# A helical minibinder on a Leptospira PAS domain

The starting design is a 64-residue minibinder with four helices. It lays its fourth helix between the helices and the sheet of its target, a PAS domain S-box protein from Leptospira ellinghausenii, possibly represented here by just one domain.

Target sequence: MLDASIKMALKLFRANQKLKESEEKFMKAFHFTPTPMAIHDFSNRNVFVDCNKAFESIIGYSKDEIIGKTALELGLYVNLEERNEFLNILKEQGFVRNFRNTLKTKAGKELIRYLSLSQMTISNKEHIFSVQTESPIEFFDK

Starting binder sequence: SRERIRERLAGLLSDPRARRILRLMRELIERDASPEEIAETLNRNLDAEEIFVFFVLYFVMRSS

Modelled complex:
Amino acid sequence: MLDASIKMALKLFRANQKLKESEEKFMKAFHFTPTPMAIHDFSNRNVFVDCNKAFESIIGYSKDEIIGKTALELGLYVNLEERNEFLNILKEQGFVRNFRNTLKTKAGKELIRYLSLSQMTISNKEHIFSVQTESPIEFFDK
Amino acid sequence: SRERIRERLAGLLSDPRARRILRLMRELIERDASPEEIAETLNRNLDAEEIFVFFVLYFVMRSS
């Protein structure tokens, strides 16, 4: 009998209700987290819909300059072939892990970063959640 | 939809690290942690991969 797994799943479902009630606190925590993160609207040309302060600091744009724009419009990708490659991986697999690419900051500085992406549903719409790191991160399924 | 949620939860429950992250999330909710306390807890207890997974799980759970 899957009694323990069912009890765990029901407890997580109840926590999900409380998570929705705690949304403001968790989104504020997202913004304070020092790992550079951003959220894109997959169904609307991958425009930025949110980002944290660590992401602003890396690329040199303010949140007001970022939201509603695409990474292409901001000129963030130096190599468009790299961009096409990770977008194809994302379409095929639903996620991207540790894709090494070059970002260009507002000041024109080029940074090598490892990009990880996950496609997910937020408020019934498809989004992309992104993380940028200086070195590859280890993922669970290894 | 209920069956899809069960399937995703069963997959998450198969990974001990994902279960640890879910327990941490539950603890933060239960003690009504402030945004600063949540961010601080994540940075102390999780590496970058685990923070990524934490927010993926949060967004998946919230949208269910």

On binder helix 4, Phe52, Phe55, Val56 and Phe59 gather around the target's Phe129, while Phe54 and Tyr58 meet the target's Phe26. At one end, binder Glu49 lies along the target's tail, from Ile137 to Phe140. At the other, binder Arg62 forms a salt bridge with target Glu23. Helices 2 and 3 supply the rim of the interface.

All structures and effects on binding here are computed, so they are presumably sensible guesses, but none has been measured.

## The ends of helix 4 and the rim

How does a candidate with I29R and E49D compare with the starting design?

Predicted affinity is about the same, and neither mutation is kept. Arg29 holds on to target Phe26 but loses isoleucine's contacts with Lys18 and Leu19. The shorter Asp49 gives up hydrogen bonds to the backbone of the target's tail and sits near the like charge of its Glu138. A new hydrogen bond from binder Tyr58 to the backbone of target Glu23 may compensate.

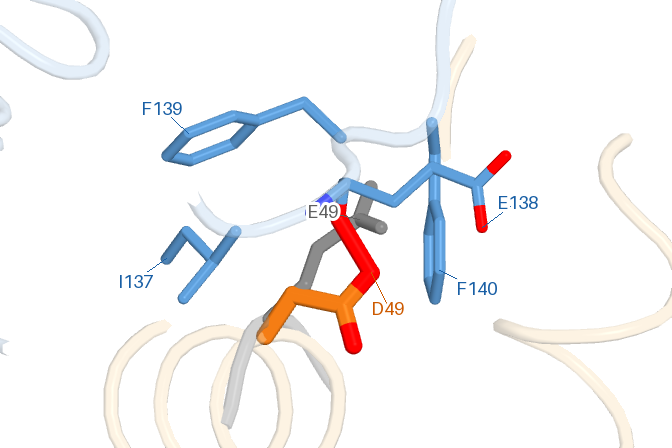
E49D is shown with the old side chain in gray, the new one in orange and target residues Ile137 to Phe140 in blue. These views use one predicted model apiece and draw its polar contacts as dashes; only those that persist from model to model count as bonds in the text.

What happens when R62W and S64D alter the binder's C-terminal end?

The candidate ranks lower and is set aside. Tryptophan cannot reproduce arginine's salt bridge to target Glu23, and aspartate adds charge where serine only grazed target Asn16 and Lys20. The new complex is too uncertain to show which change matters.

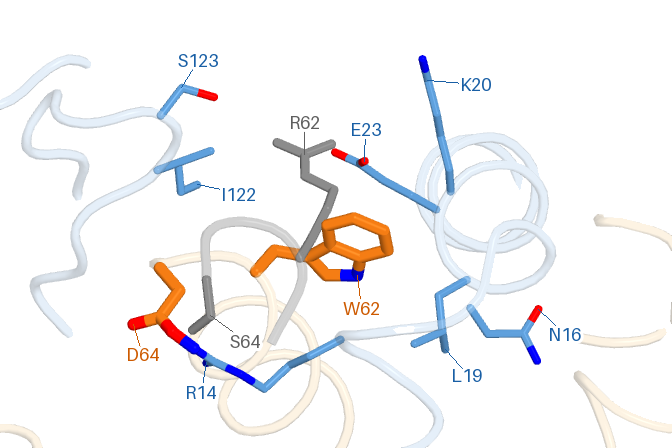
R62W and S64D appear with target Asn16, Leu19, Lys20 and Glu23.

How do two aromatic loop mutations, D32Y and S64W, fare?

They are predicted to diminish binding, so the starting design stays. Tyrosine removes the charge that paired binder Asp32 with target Lys25, and tryptophan adds bulk at a barely engaged terminus. Losing the salt bridge is a plausible cost, but there is no reliable pose to check it against.

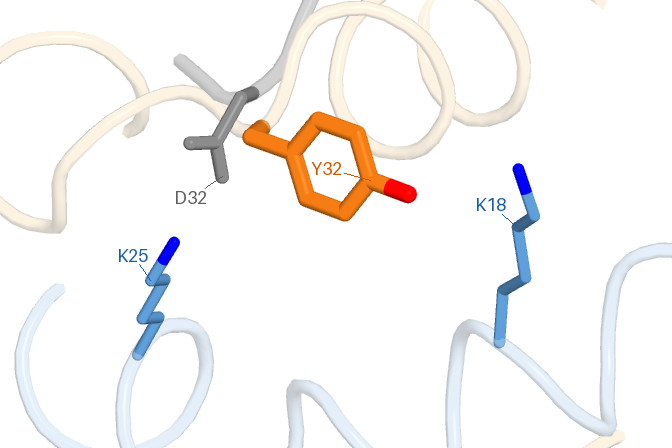
D32Y is drawn beside target Lys18 and Lys25.

What if E49D is paired with R62L?

Predicted affinity is higher, making this the best design so far. Leu62 gives up arginine's salt bridge and lies against target Leu19, Lys20 and Glu23, whose side chains all offer some hydrocarbon surface. Nearby, binder Tyr58 gains hydrogen bonds to target Ser22 and the backbone of Leu19 and Glu23. Binder Asp49 keeps a hydrogen bond to the backbone of target Phe139. Since E49D brought no gain alongside I29R, leucine is the likelier contributor, though neither is tested alone.

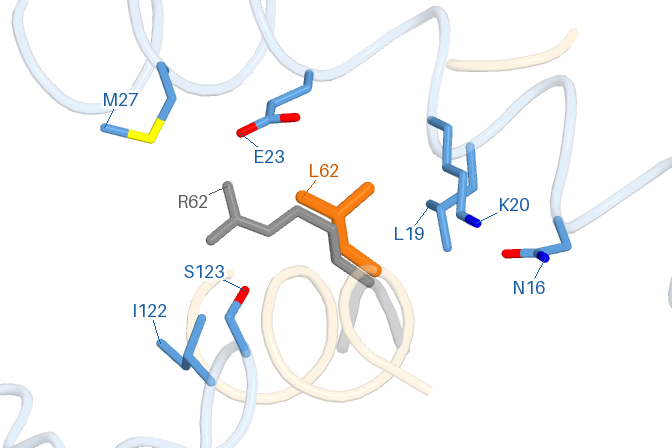
R62L is shown among target Asn16, Leu19, Lys20 and Glu23.

With Asp49 and Leu62 carried forward, what do N45E and L62Q do?

The ranking hardly moves, and the pair is not adopted. Position 45 has no lasting contact with the target in either form. Gln62 packs less widely than leucine but hydrogen-bonds to the backbone of target Leu19, while binder Tyr58 loses its own bond there. This may be a roughly even exchange.

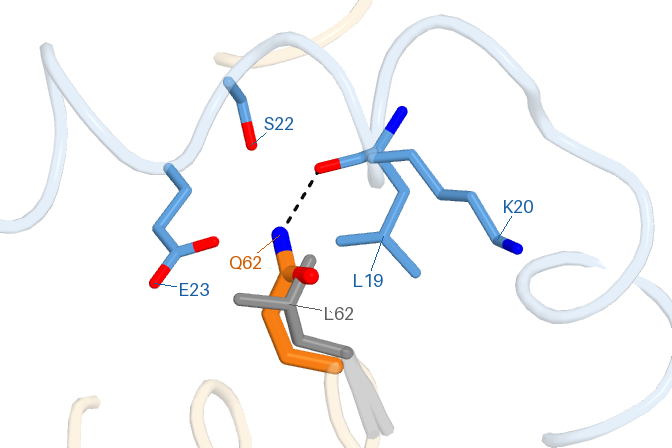
L62Q appears with target Leu19, Lys20, Ser22 and Glu23.

## The face of helix 4 and its neighbours

What is the effect of A33L together with F54W?

This candidate is a far poorer predicted binder, and its placement is uncertain. Binder Ala33 only brushed target Lys25, whereas Phe54 rested on target Phe26. Tryptophan's larger ring may not fit that aromatic pairing, although the loop mutation could also be responsible.

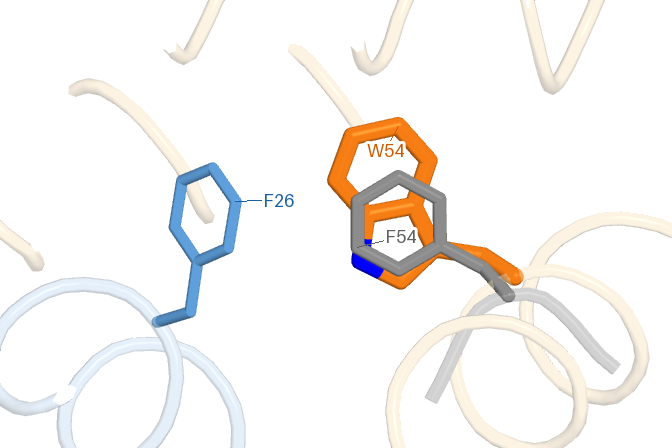
F54W is drawn next to target Phe26.

Where does a candidate carrying A18D, F59V and L62K rank?

It ranks far lower, with no dependable pose. Valine is much smaller than the phenylalanine that reached target Met27 and Phe129. The other mutations put charges at formerly nonpolar sites, Asp18 near target Phe140 and Lys62 near target Lys20. Any of these could contribute.

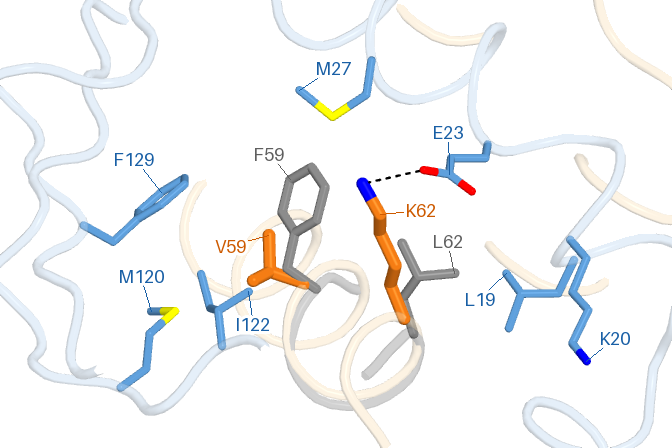
F59V and L62K are shown with target Leu19, Lys20, Glu23, Met27 and Phe129.

How does L62Q behave in the company of A48S?

Predicted binding is essentially unchanged, so Ala48 and Leu62 remain. Serine, like alanine, only skims target Thr35 and Thr133. Gln62 again touches target Leu19 and bonds to its backbone. The repeated result suggests that position 62 need not be strictly hydrophobic.

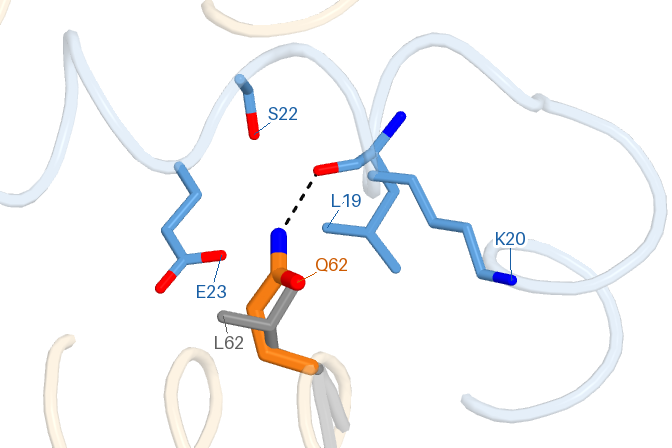
L62Q is drawn against target Leu19, Lys20, Ser22 and Glu23.

What follows from E50M and Y58I?

Predicted affinity is much lower. Ile58 still meets target Phe26, but it loses tyrosine's packing against Leu19 and the hydrogen bonds to Ser22 and the neighbouring target backbone. Position 50 gives up only a faint contact with target Phe140, so the missing tyrosine is the more likely cause.

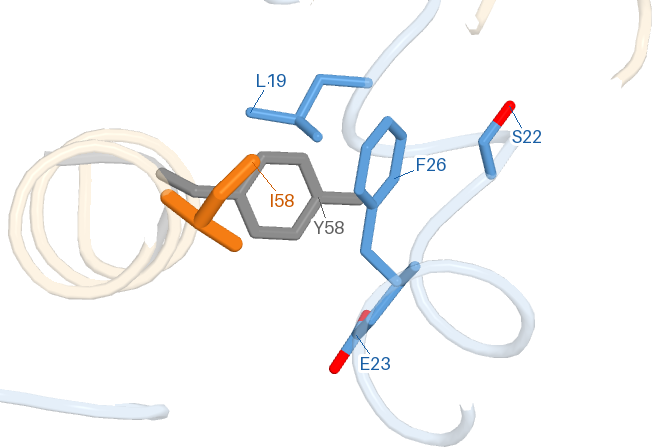
Y58I appears with target Leu19, Ser22, Glu23 and Phe26.

What do R26Y, V56Y and M61L do in combination?

They are predicted to boost binding, and all three enter the best design so far. Tyr56 keeps valine's contacts with target Met120 and Phe129 and extends to Ser118, suggesting that the sheet has room for a broad ring. Binder position 26 makes no steady contact before or after, and position 61 stays at the fringe of target Leu19. The contacts point to Tyr56, but its share cannot be separated from the others.

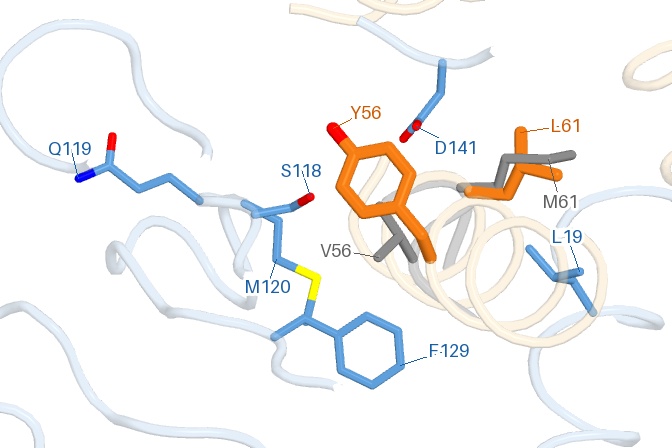
V56Y and M61L are shown with target Leu19, Ser118, Met120 and Phe129.

## The target's sheet, tail and flanking helices

How does this design respond to M25L, D49R and F52M?

It becomes a poorer predicted binder, and the mutations are dropped. Binder Leu25 preserves the contact with target Phe26, and Arg49 even gains a salt bridge to target Glu138. However, Met52 loses the ring's contacts with target Ser118, Phe129 and Ser130, and binder Tyr56 also parts from Phe129. The new charge pair apparently cannot make up for thinner packing on the sheet.

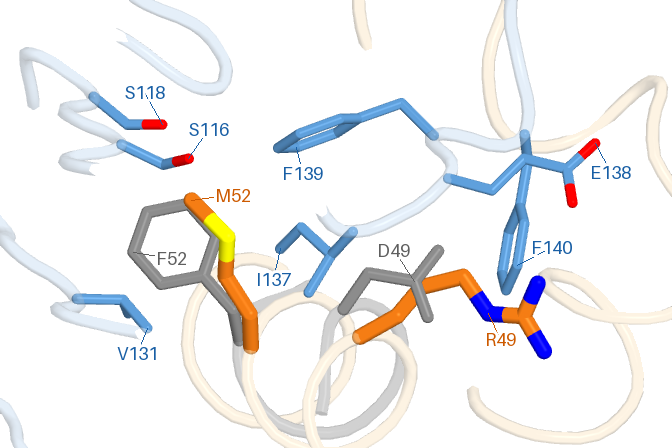
F52M and D49R are drawn with target Ser116, Ser118, Val131, Glu138 and Phe139.

And if F52M comes with L61A and L62I?

The candidate ranks far lower. Met52 again fails to cover target Ser118, Phe129 and Ser130. Ile62, branched close to the backbone, keeps target Leu19 but loses Lys20 and Glu23, while Ala61 remains marginal. Reduced packing at both ends of helix 4 may explain the size of the drop.

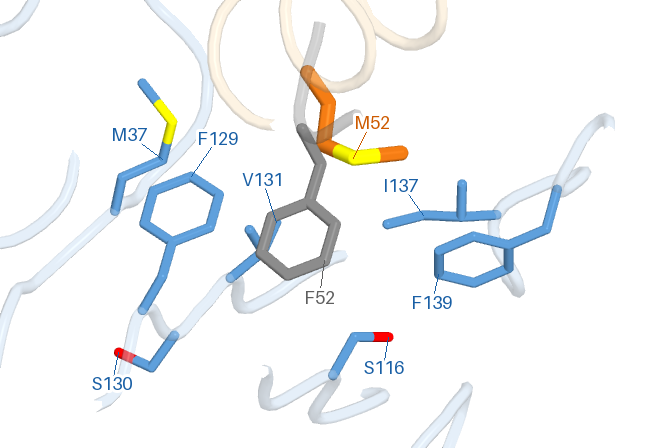
F52M appears among target Phe129, Ser130, Val131, Ile137 and Phe139.

What is predicted for R17E with F54L?

Predicted affinity is lower, although the direct partners stay the same: target Phe140 for position 17 and target Phe26 for position 54. Elsewhere some contacts form, while binder Phe52 slips away from target Ser118 and Ser130. The contacts offer no clear explanation.

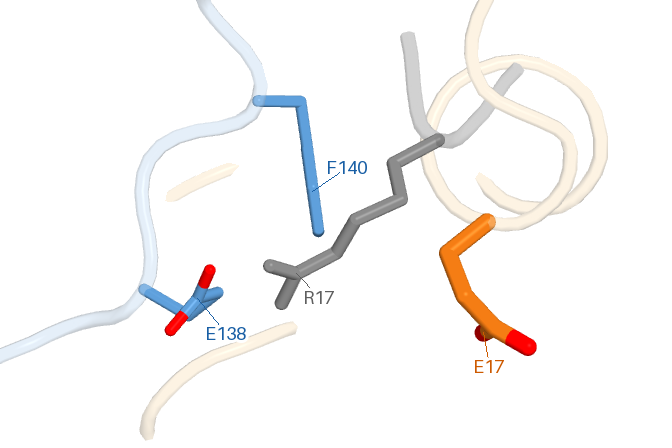
R17E is shown beside target Glu138 and Phe140.

How do E30S and A48Y affect the design?

They are predicted to diminish binding sharply. Binder Ser30 loses glutamate's salt bridge to target Lys18. Tyr48 reaches beyond target Ile137 to Ser116, Val131 and Phe139, but binder Asp49 loses target Glu138, Phe52 loses target Ser118, and Ser63 loses its bond to the backbone of target Thr121. The large ring may gain its contacts by displacing helix 4.

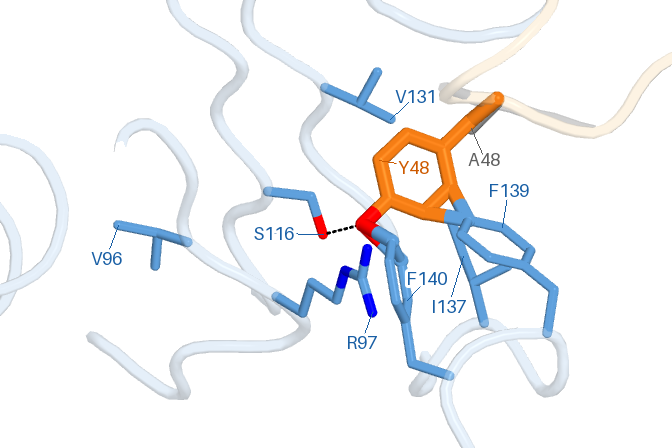
A48Y is drawn with target Ser116, Val131, Ile137 and Phe139, with the old binder laid onto the new pose.

What comes of combining A33W, I38W and F55I?

The result is a much poorer predicted binder that cannot be placed with confidence. Binder Ile38 fitted against target Lys25, Phe26 and Ala29, with binder Ala33 at the edge, so tryptophans might crowd this rim. Isoleucine may also underfill the space Phe55 occupied among target Ala29, Phe30, Met37 and Phe129.

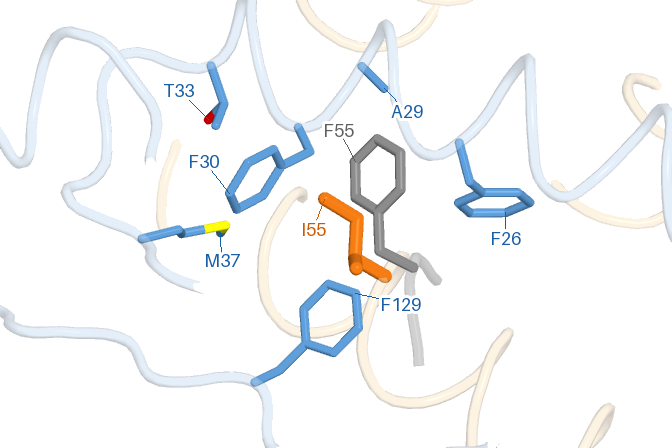
F55I appears with target Ala29, Phe30, Met37 and Phe129.

## Along helix 4 and out to helix 1

Where do A48P and V53T leave the design?

It ranks higher, and both mutations join the best design so far. The local partners do not change: Pro48 touches target Ile137 and Thr53 touches target Phe140. On binder helix 1, Ile5 gains contact with target Glu126, and Arg8 bonds to the backbone of target Lys142. Proline often suits the first turn of a helix and may steady this one, but the contacts do not establish which mutation helps.

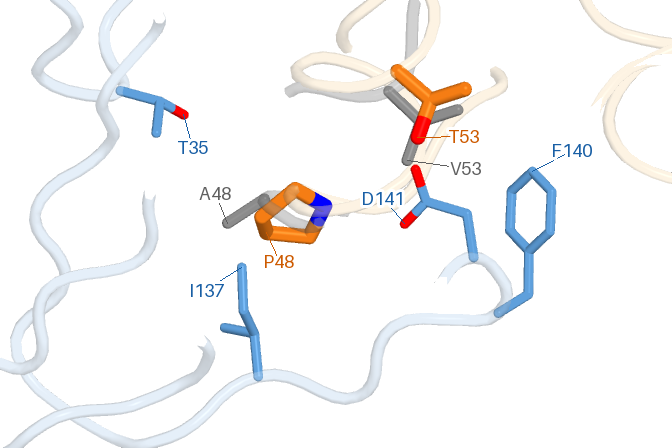
V53T and A48P are shown with target Thr35, Ile137, Phe140 and Asp141.

What happens when L62R restores the original arginine, alongside S64I?

Predicted affinity falls, so neither is kept. Arg62 recovers the salt bridge to target Glu23 but lacks leucine's packing against Leu19 and Lys20. Ile64 finds target Leu10, while helix 1 loses contacts with target Lys91, Glu92 and Gln119. Together with the earlier R62L result, this suggests that the salt bridge is worth less than contact around target Leu19.

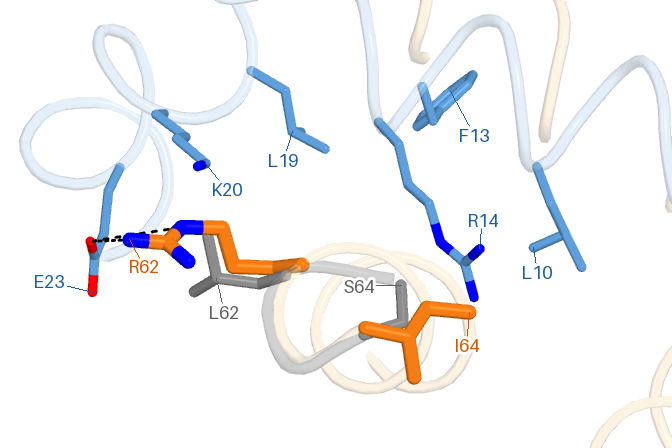
L62R and S64I are drawn with target Leu10, Leu19, Lys20 and Glu23.

How does a candidate with L13E, E27D and Y58V compare?

It is a poorer predicted binder. Binder positions 13 and 27 have no stable target contacts either way. Val58, like isoleucine before it, retains only target Phe26 and has no hydroxyl for hydrogen bonding. Some helix 1 contacts also disappear, but the repeated pattern supports a role for tyrosine's reach and polar tip.

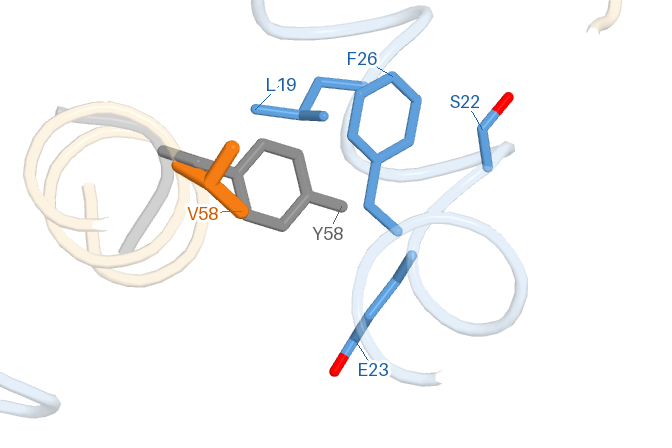
Y58V is shown against target Leu19, Ser22, Glu23 and Phe26.

What is the outcome of Y26D with F52L?

Predicted affinity is far lower. Binder Asp26 gains a salt bridge to target Lys11, but Leu52 keeps only target Phe129 and Val131, losing Ser118, Ser130 and Phe139. Helix 1 sheds contacts too. Like methionine, leucine seems unable to replace a flat ring on this part of the sheet.

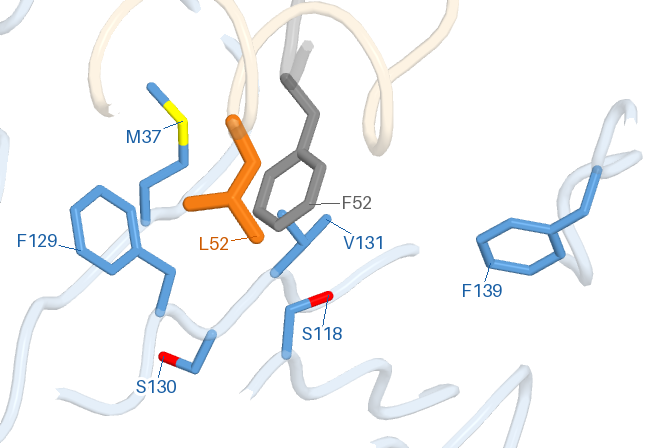
F52L appears with target Ser118, Phe129, Ser130, Val131 and Phe139.

## The whole interface

The best design overall carries R26Y, A48P, E49D, V53T, V56Y, M61L and R62L. It ranks far higher than the starting design, and its interface is predicted with confidence.

Final binder sequence: SRERIRERLAGLLSDPRARRILRLMYELIERDASPEEIAETLNRNLDPDEIFTFFYLYFVLLSS

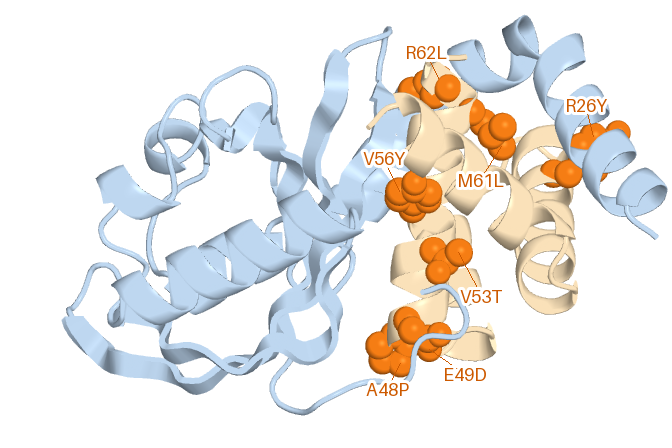
The final complex has the target in pale blue and the binder in pale orange, with side chains that differ from the start as orange spheres.

The predictions favor a binder helix with a broad aromatic face. Phe52, Phe55, Tyr56 and Phe59 cover the target's sheet around Met37, Met120, Phe129 and Val131. Phe54 and Tyr58 meet target Phe26, and Tyr58 also hydrogen-bonds to the target helix around Ser22.

Near the ends of that face, they favor more modest side chains. Position 62 suits an uncharged residue that reaches target Leu19, with leucine and glutamine performing similarly. Pro48, Asp49 and Thr53 sit along the target's tail. At the rim, binder Glu30 and Asp32 pair with target Lys18 and Lys25, and helix 1 adds hydrogen bonds and packing.

The predictions argue against nonaromatic replacements at binder positions 52, 54, 55, 58 and 59, against tryptophan at 38 or 54, and against tyrosine at 48, although each of these was tried alongside other mutations. Above all, they favor preserving the aromatic packing and the Tyr58 hydrogen bonds over gaining a salt bridge at the edge.